A binder for this site on a Streptomyces GAF domain-containing protein faces a mixed surface, where acidic and basic side chains lie among aromatic and aliphatic ones, many of them on loops. Covering the nonpolar groups also takes water away from their charged neighbors, which then need other partners. All structures and binding outcomes here come from computation, not measurement.

The target sequence is: MNTGRLLLLPDDPEAPERERRLAARGLGAAPVPALDAHAARLAAGAGAPFAGVNFVHTDHQYLAGLHPPGVPAAARRVARAHGFSPYVVVRRKALVLDDVLDYPRFSPNEAVDFSGIRAYLGAPLTDHDGFVLGTLWAAAREPRDWGREALALVKTLAAEVAPLVRGTAGA

The starting design is a helical minibinder of 84 residues: MEEFMKELNEILEHVKKYGDENSIKDAAALIKDEDLEEFLEKAKIIADKLSKYFSKEDIKKGFYESEKNSLNYSEESKEFIDSL

Computed backbone of the complex, before any changes:
């Protein structure tokens, strides 16, 4: 099961540009309390025990927002291959996994073995030109029928986060 | 379309090697977040590619299970799936 994990991680030709944009904005190195709160809104609305906001760097991910709270800044760095947000940023579309074990591309992912994740719902965080810097996601350790309403919710809430990654200038 | 085809090809390689019926679910999930026009176009591509390995009945079942939870669910998407 575990031998093919790295082979399943998608090619990410935008990774150097993503790193440059994250650095230019000072994103992805520290928790952001407003993003913790935003993750909590998703968790409540989707009925999920876990939610977060990841920025996807070239060699790691950072959980800038996370629900439940209480994870210190130093523990919010996540391996590049951990979880499903790397797929969301590359595909530029939401990813809906009611039971990760039912999806051959995703069931070998280390988040299943190391974090016990069985369900995942993630949407891309895009700036004004469509560039994806990260994800807003919800997850559970048991299968979960996310449904259309949860998919719509994560996309709506991701759009409310997107101004932070697009900047603050008015049009 | 480029990234969609990359993902689909990865799924097809798994199907070719293992014949895993769960790959129908994996492929159908590729288009859960597509608008209707993209859904119809990509669903046809998926169905054509999978028809080498699975029956039309199995492909329809997989699309039905996936589609009921997608944003593009509509009478038109249901009719397309029925027509496979």
């Amino acid at each position: 099961m575990n031998t093919g994990r790295l082979l399943l991680l998608p090619d990410d030709p935008e990774a150097p540009e993503r790193e440059r944009r994250l650095a230019a904005r000072g994103l992805g190195a520290a928790p952001v309390p407003a993003l913790d709160a935003h993750a909590a809104r998703l968790a409540a609305g989707a009925g999920a025990p876990f939610a977060g906001v990841n920025f996807v760097h070239t060699d790691h991910q950072y959980l800038a927002g996370l629900h439940p709270p209480g994870v210190p800044a130093a523990a919010r760095r996540v391996a590049r291959a951990h979880g499903f947000s790397p797929y969301v940023v590359v595909r530029r579309k939401a990813l809906v996994l009611d039971d990760v074990l039912d999806y051959p591309r995703f069931s070998p992912n280390e988040a299943v073995d190391f974090s016990g994740i069985r369900a995942y719902l993630g949407a891309p965080l895009t700036d004004h030109d469509g560039f994806v810097l990260g994800t807003l996601w919800a997850a559970a350790r048991e299968p979960r029928d996310w449904g259309r309403e949860a998919l719509a919710l994560v996309k709506t809430l991701a759009a409310e986060v997107a101004p932070l990654v697009r900047g603050t200038a008015g049009a | 379309m480029e990234e969609f085809m990359k993902e689909l090809n990865e799924i097809l390689e798994h199907v070719k090697k293992y014949g895993d019926e769960n790959s129908i679910k994996d492929a159908a999930a590729l288009i859960k977040d597509e608008d209707l026009e993209e859904f119809l176009e990509k669903a046809k591509i998926i169905a054509d590619k999978l028809s080498k390995y699975f029956s039309k009945e199995d492909i329809k079942k997989g699309f039905y299970e996936s589609e009921k939870n997608s944003l593009n669910y509509s009478e038109e998407s249901k009719e397309f799936i029925d027509s496979l």

Its first two helices lie against target R91 and the target loop from D102 to R105, while two of its loops reach toward target K93, R148 and K155. Each trial changes the parent, meaning the best design so far, and is compared with it.

Trial 1 combines E10→Q and A29→V. In the parent, E10 on helix 1 grazes target R105, and A29 on helix 2 rests against target Y103. Predicted binding is much weaker, and no reliable bound structure emerges. A branched valine may crowd the tyrosine, although its effect cannot be separated from the loss of charge at position 10.

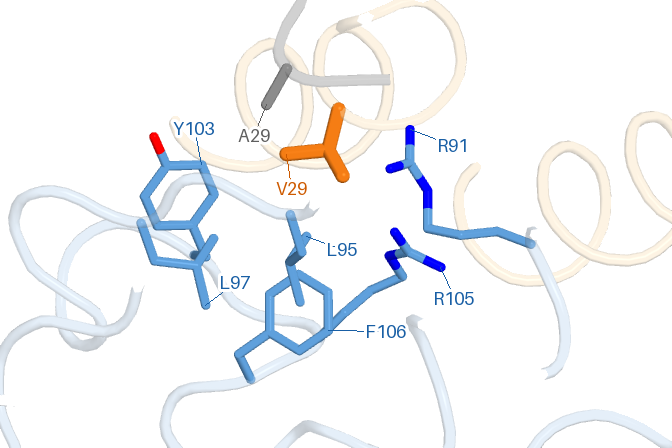
A29→V near target R91, Y103 and F106, with the old side chain gray, the new one orange and target residues blue. Here and below, any dashes link polar atoms that lie close in one sampled model; the text counts only contacts that most of the models share.

Trial 2 makes E7→D and D26→N. Both original acids form salt bridges with target R105; E7 also pairs with target R91, and D26 hydrogen-bonds to the R105 backbone. The variant is far less likely to bind, by the model, which cannot place it with confidence. Shortening one acid and neutralizing the other plausibly leaves the arginines poorly paired.

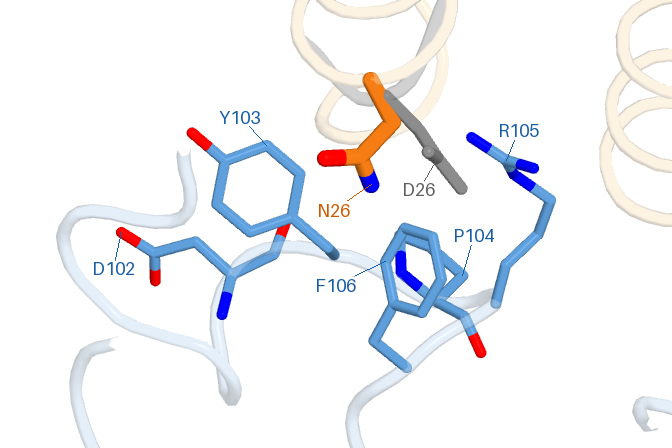
D26→N, laid onto the parent's pose beside target Y103, P104 and R105.

Trial 3 introduces E10→D, at the fringe of target R105, and D33→E. From a binder loop, D33 pairs with target K155 and hydrogen-bonds to the backbone of target A94. The pair is computed to be strongly unfavorable, with no dependable pose. Both charges are conserved, which suggests that side-chain length matters at one or both positions.

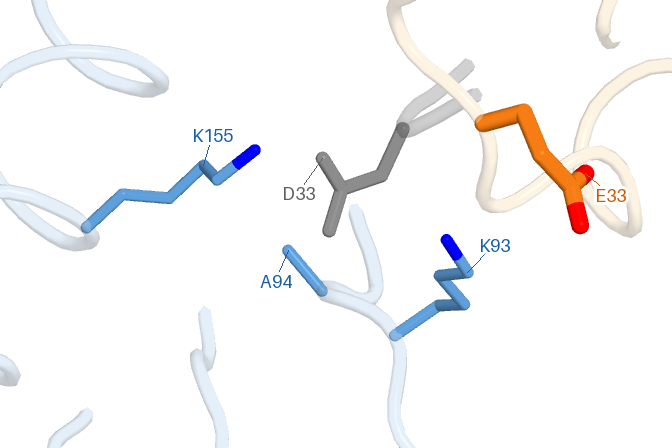
D33→E, overlaid on the parent's pose with target K93, A94 and K155.

Trial 4 tests S23→L and N69→Y. S23 only brushes target P104, whereas N69 hydrogen-bonds to target D145 and lies against G147. This variant is far inferior by the score, and its placement is uncertain. Either larger side chain may lack room.

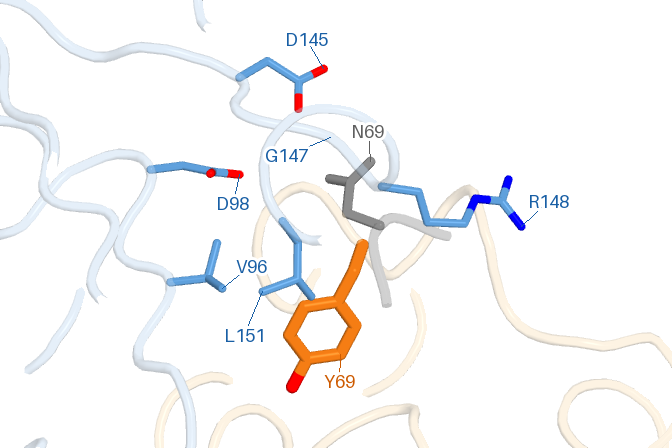
N69→Y on the parent's pose, near target D98, D145 and G147.

Trial 5 applies E7→K to the partner of target R91 and R105, and A29→L to the neighbor of target Y103. The changes are expected to reduce affinity sharply, and no trustworthy complex results. Lysine probably repels the arginines, while leucine may be too bulky beside the ring.

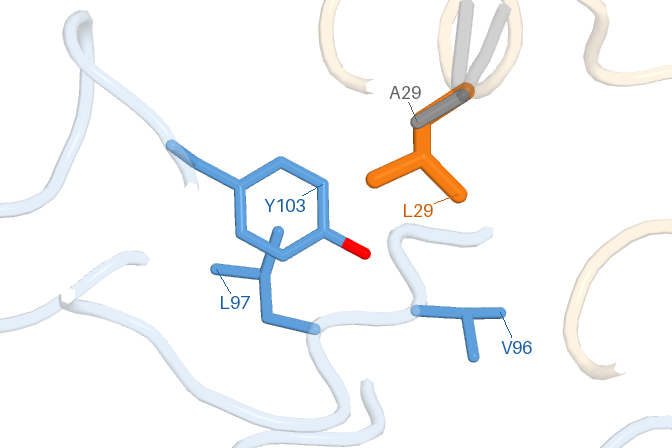
A29→L on the parent's pose, with target V96, L97 and Y103.

Trial 6 joins D33→E with Y73→T. D33 holds target A94 and K155, and Y73 leans on target R148. Predicted binding falls steeply, leaving the pose unresolved. A second loss involving E33 casts suspicion on the longer acid, but neither trial isolates it.

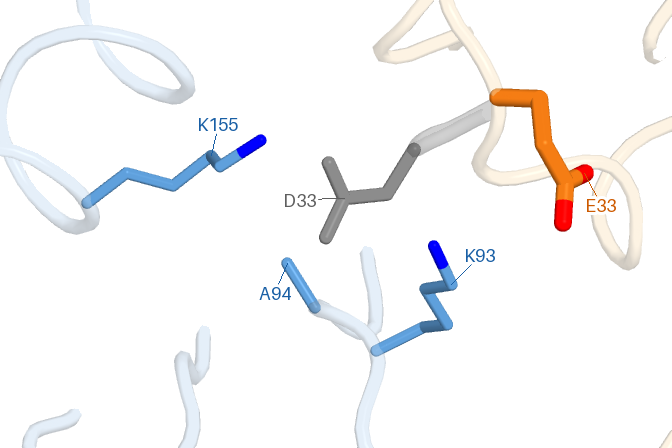
D33→E, superimposed on the parent's pose beside target K93, A94 and K155.

Trial 7 makes E7→S and E34→I, replacing acids that pair with the target's two arginines and its K93, respectively. By the model, binding becomes far less likely, and no convincing arrangement is found. The removal of salt-bridging groups at two places is a likely cause.

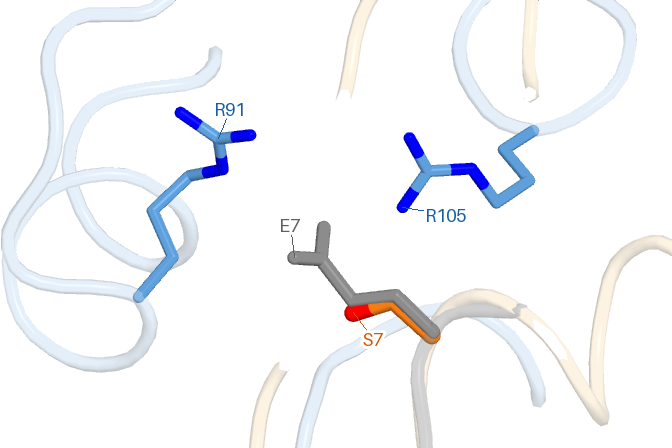
E7→S on the parent's pose, facing target R91 and R105.

Trial 8 pairs E10→F with K25→R. E10 has only marginal contact with target R105, while K25 forms a salt bridge with target D102 and lies along Y103. The result is much inferior by the score. With no reliable pose, the cause is open: phenylalanine may suit this polar edge poorly, or arginine's broad tip may not fit where lysine does.

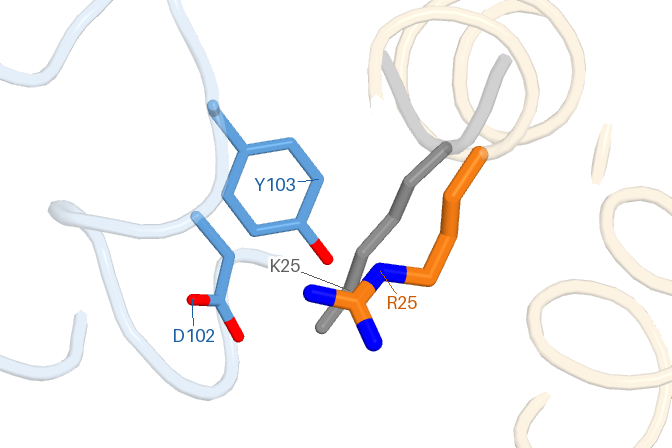
K25→R, laid onto the parent's pose next to target D102 and Y103.

Trial 9 makes E7→N and D26→E, at the two acids that share target R105. Predicted binding is weaker. E26 keeps the aspartate's contacts, but N7 offers R105 a hydrogen bond in place of salt bridges to both arginines. Binder E10 now pairs with R105, and binder A29 leaves target Y103. The missing charge at position 7 seems the likeliest cost. The starting design remains the parent.

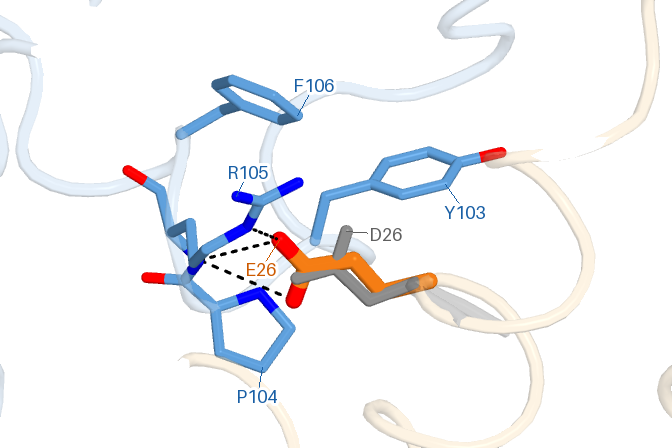
D26→E beside target Y103, P104, R105 and F106.

Trial 10 changes a single residue, E3→R, where helix 1 rests on target V90 and R91. The change is expected to enhance affinity and is carried forward. R3 retains that packing and adds hydrogen bonds to the backbone of target D11 and V90. Arginine can donate to backbone carbonyls as glutamate cannot, which may explain the gain. Elsewhere, binder D26 loses its salt bridge to target R105, and binder N69 trades its hydrogen bond with target D145 for bonds to D98 and the G147 backbone.

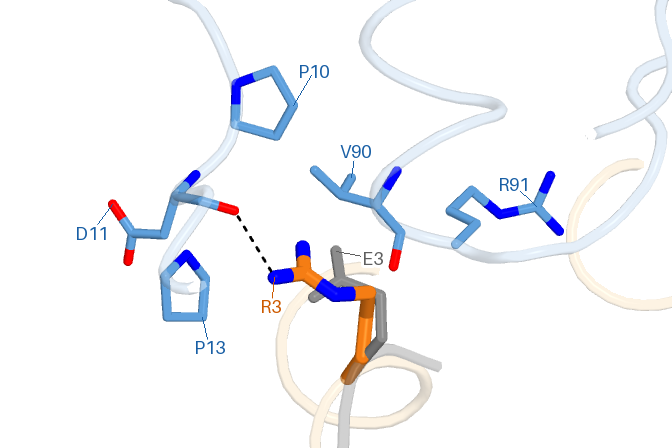
E3→R among target D11, V90 and R91.

Trial 11 introduces A43→I in helix 3 and E79→K in helix 5, where neither original residue has a lasting contact with the target. The variant is superior by the score and becomes the parent. The new residues make no steady contact either, so the interface does not explain the result; an effect on the binder's own fold is possible.

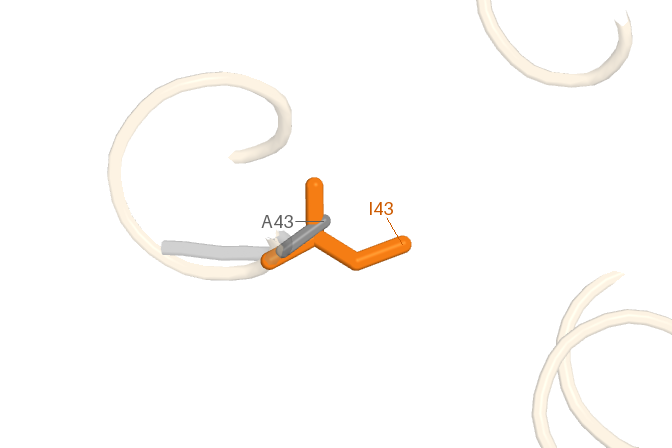
A43→I, with no target residue near enough to draw.

Trial 12 alters two binder loops with K32→F and N72→G. K32 lies against target V96 and hydrogen-bonds to its backbone and to target Y103, while N72 has no persistent target partner. Predicted binding is stronger, and both changes are kept. F32 rests on V96 without those hydrogen bonds, and G72 skims target R148. The backbones of binder E67 and K68 now hydrogen-bond to R148, and K68 pairs with target D98. The ring may suit the nonpolar valine, and glycine may let its loop settle closer, but the credit cannot be divided.

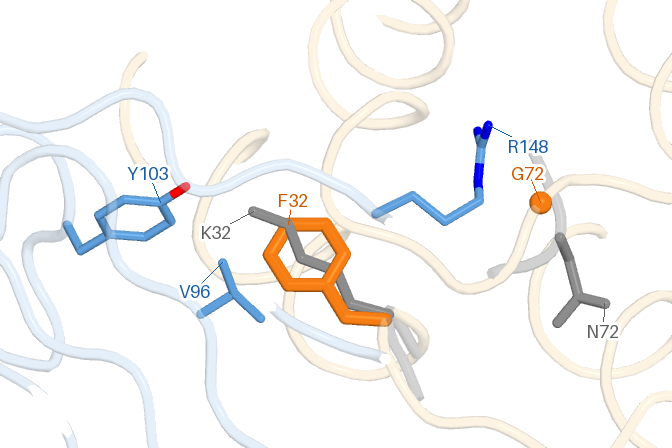
K32→F and N72→G with target V96, Y103 and R148.

Trial 13 makes F39→M in helix 3 and F63→L in helix 4. Neither phenylalanine engages the target consistently. The pair is computed to be favorable and passes into the parent. Contacts again offer no explanation, since the replacements also stay out of the interface. More flexible side chains might adjust how the helices pack.

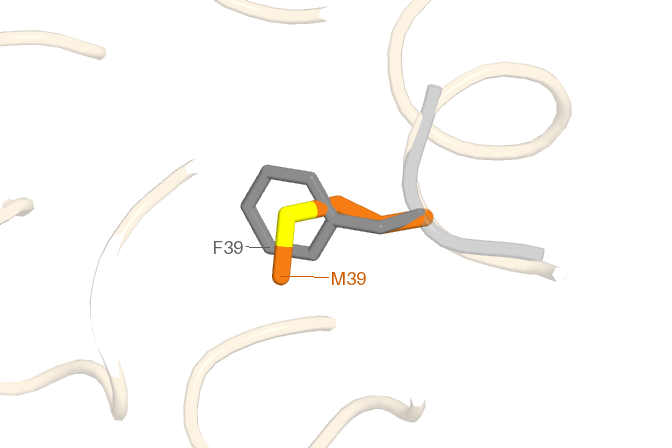
F39→M, with no target residue close enough to appear.

Trial 14 combines K6→E and N22→Y. K6 lightly touches target D11, and N22 sits against target D102 and P104. This design is less likely to bind, by the model, and is set aside. E6 has no steady target contact, and Y22 retains only P104. Although binder F32 gains a backbone hydrogen bond to target R91, binder E7 loses its salt bridge there, which may contribute to the decline.

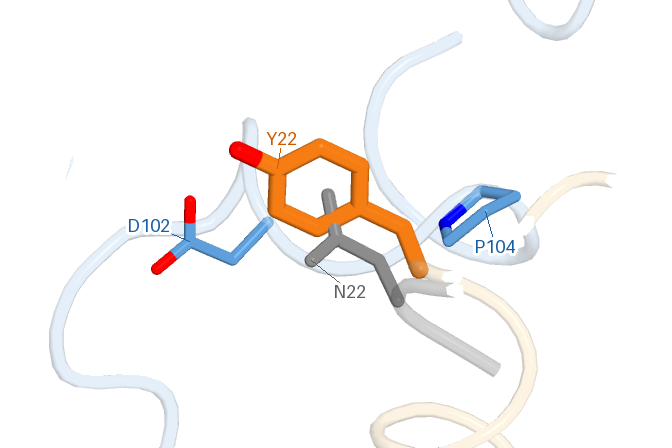
N22→Y beside target D102 and P104.

Trial 15 makes N22→D and S23→W, where N22 contacts target D102 and P104 and S23 just reaches P104. The changes are expected to reduce affinity greatly, so the parent stands. W23 lies on target P104 and R105, and binder K6 pairs with target D11. However, D22 no longer touches D102, binder H14 and D20 leave P104, and binder E10 loses its salt bridge to R105. The new acid may be repelled by D102, or the tryptophan may displace its neighbors.

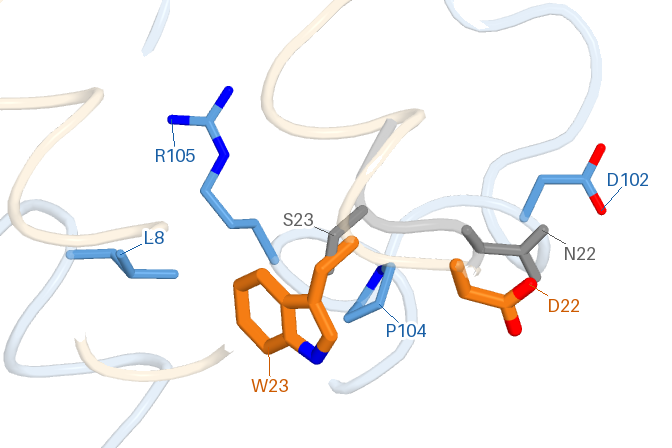
N22→D and S23→W near target D102, P104 and R105.

The best design is therefore that of trial 13, carrying E3→R, K32→F, F39→M, A43→I, F63→L, N72→G and E79→K. Its interface is modelled with confidence, and its predicted binding is much stronger than that of the starting design.

Its sequence is: MERFMKELNEILEHVKKYGDENSIKDAAALIFDEDLEEMLEKIKIIADKLSKYFSKEDIKKGLYESEKNSLGYSEESKKFIDSL

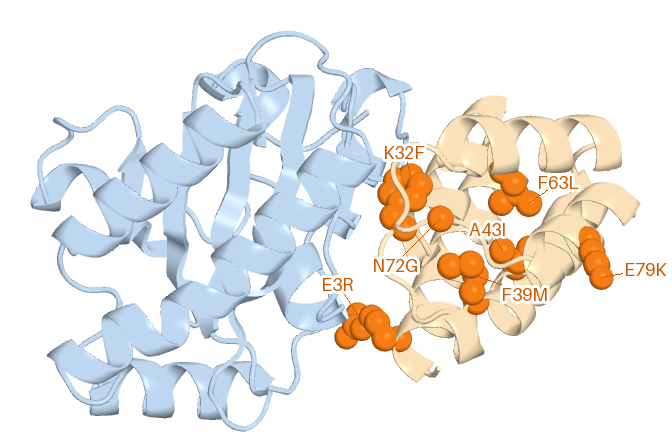
The final complex, with the target pale blue, the binder pale orange and side chains that differ from the start as orange spheres.

The predictions favor a binder that answers this target's charges with side chains of suitable reach: E7 for target R91 and R105, E10 for R105, D33 for K155, E34 for K93, K25 for D102 and K68 for D98. They also favor hydrogen bonds to the target's backbone, from an arginine at binder position 3, aspartates at 26 and 33, and an asparagine at 69. Phenylalanine at 32, against target V96, is favored together with glycine at 72, and changes away from the interface can help as well.

What to avoid is less certain, because every loss comes from paired changes. The predictions lean against shortening, neutralizing or reversing the acid at binder position 7, replacing E10, lengthening D33, putting an acid at 22, and adding bulk at 22, 23, 29 or 69, where compact side chains meet the target's loops.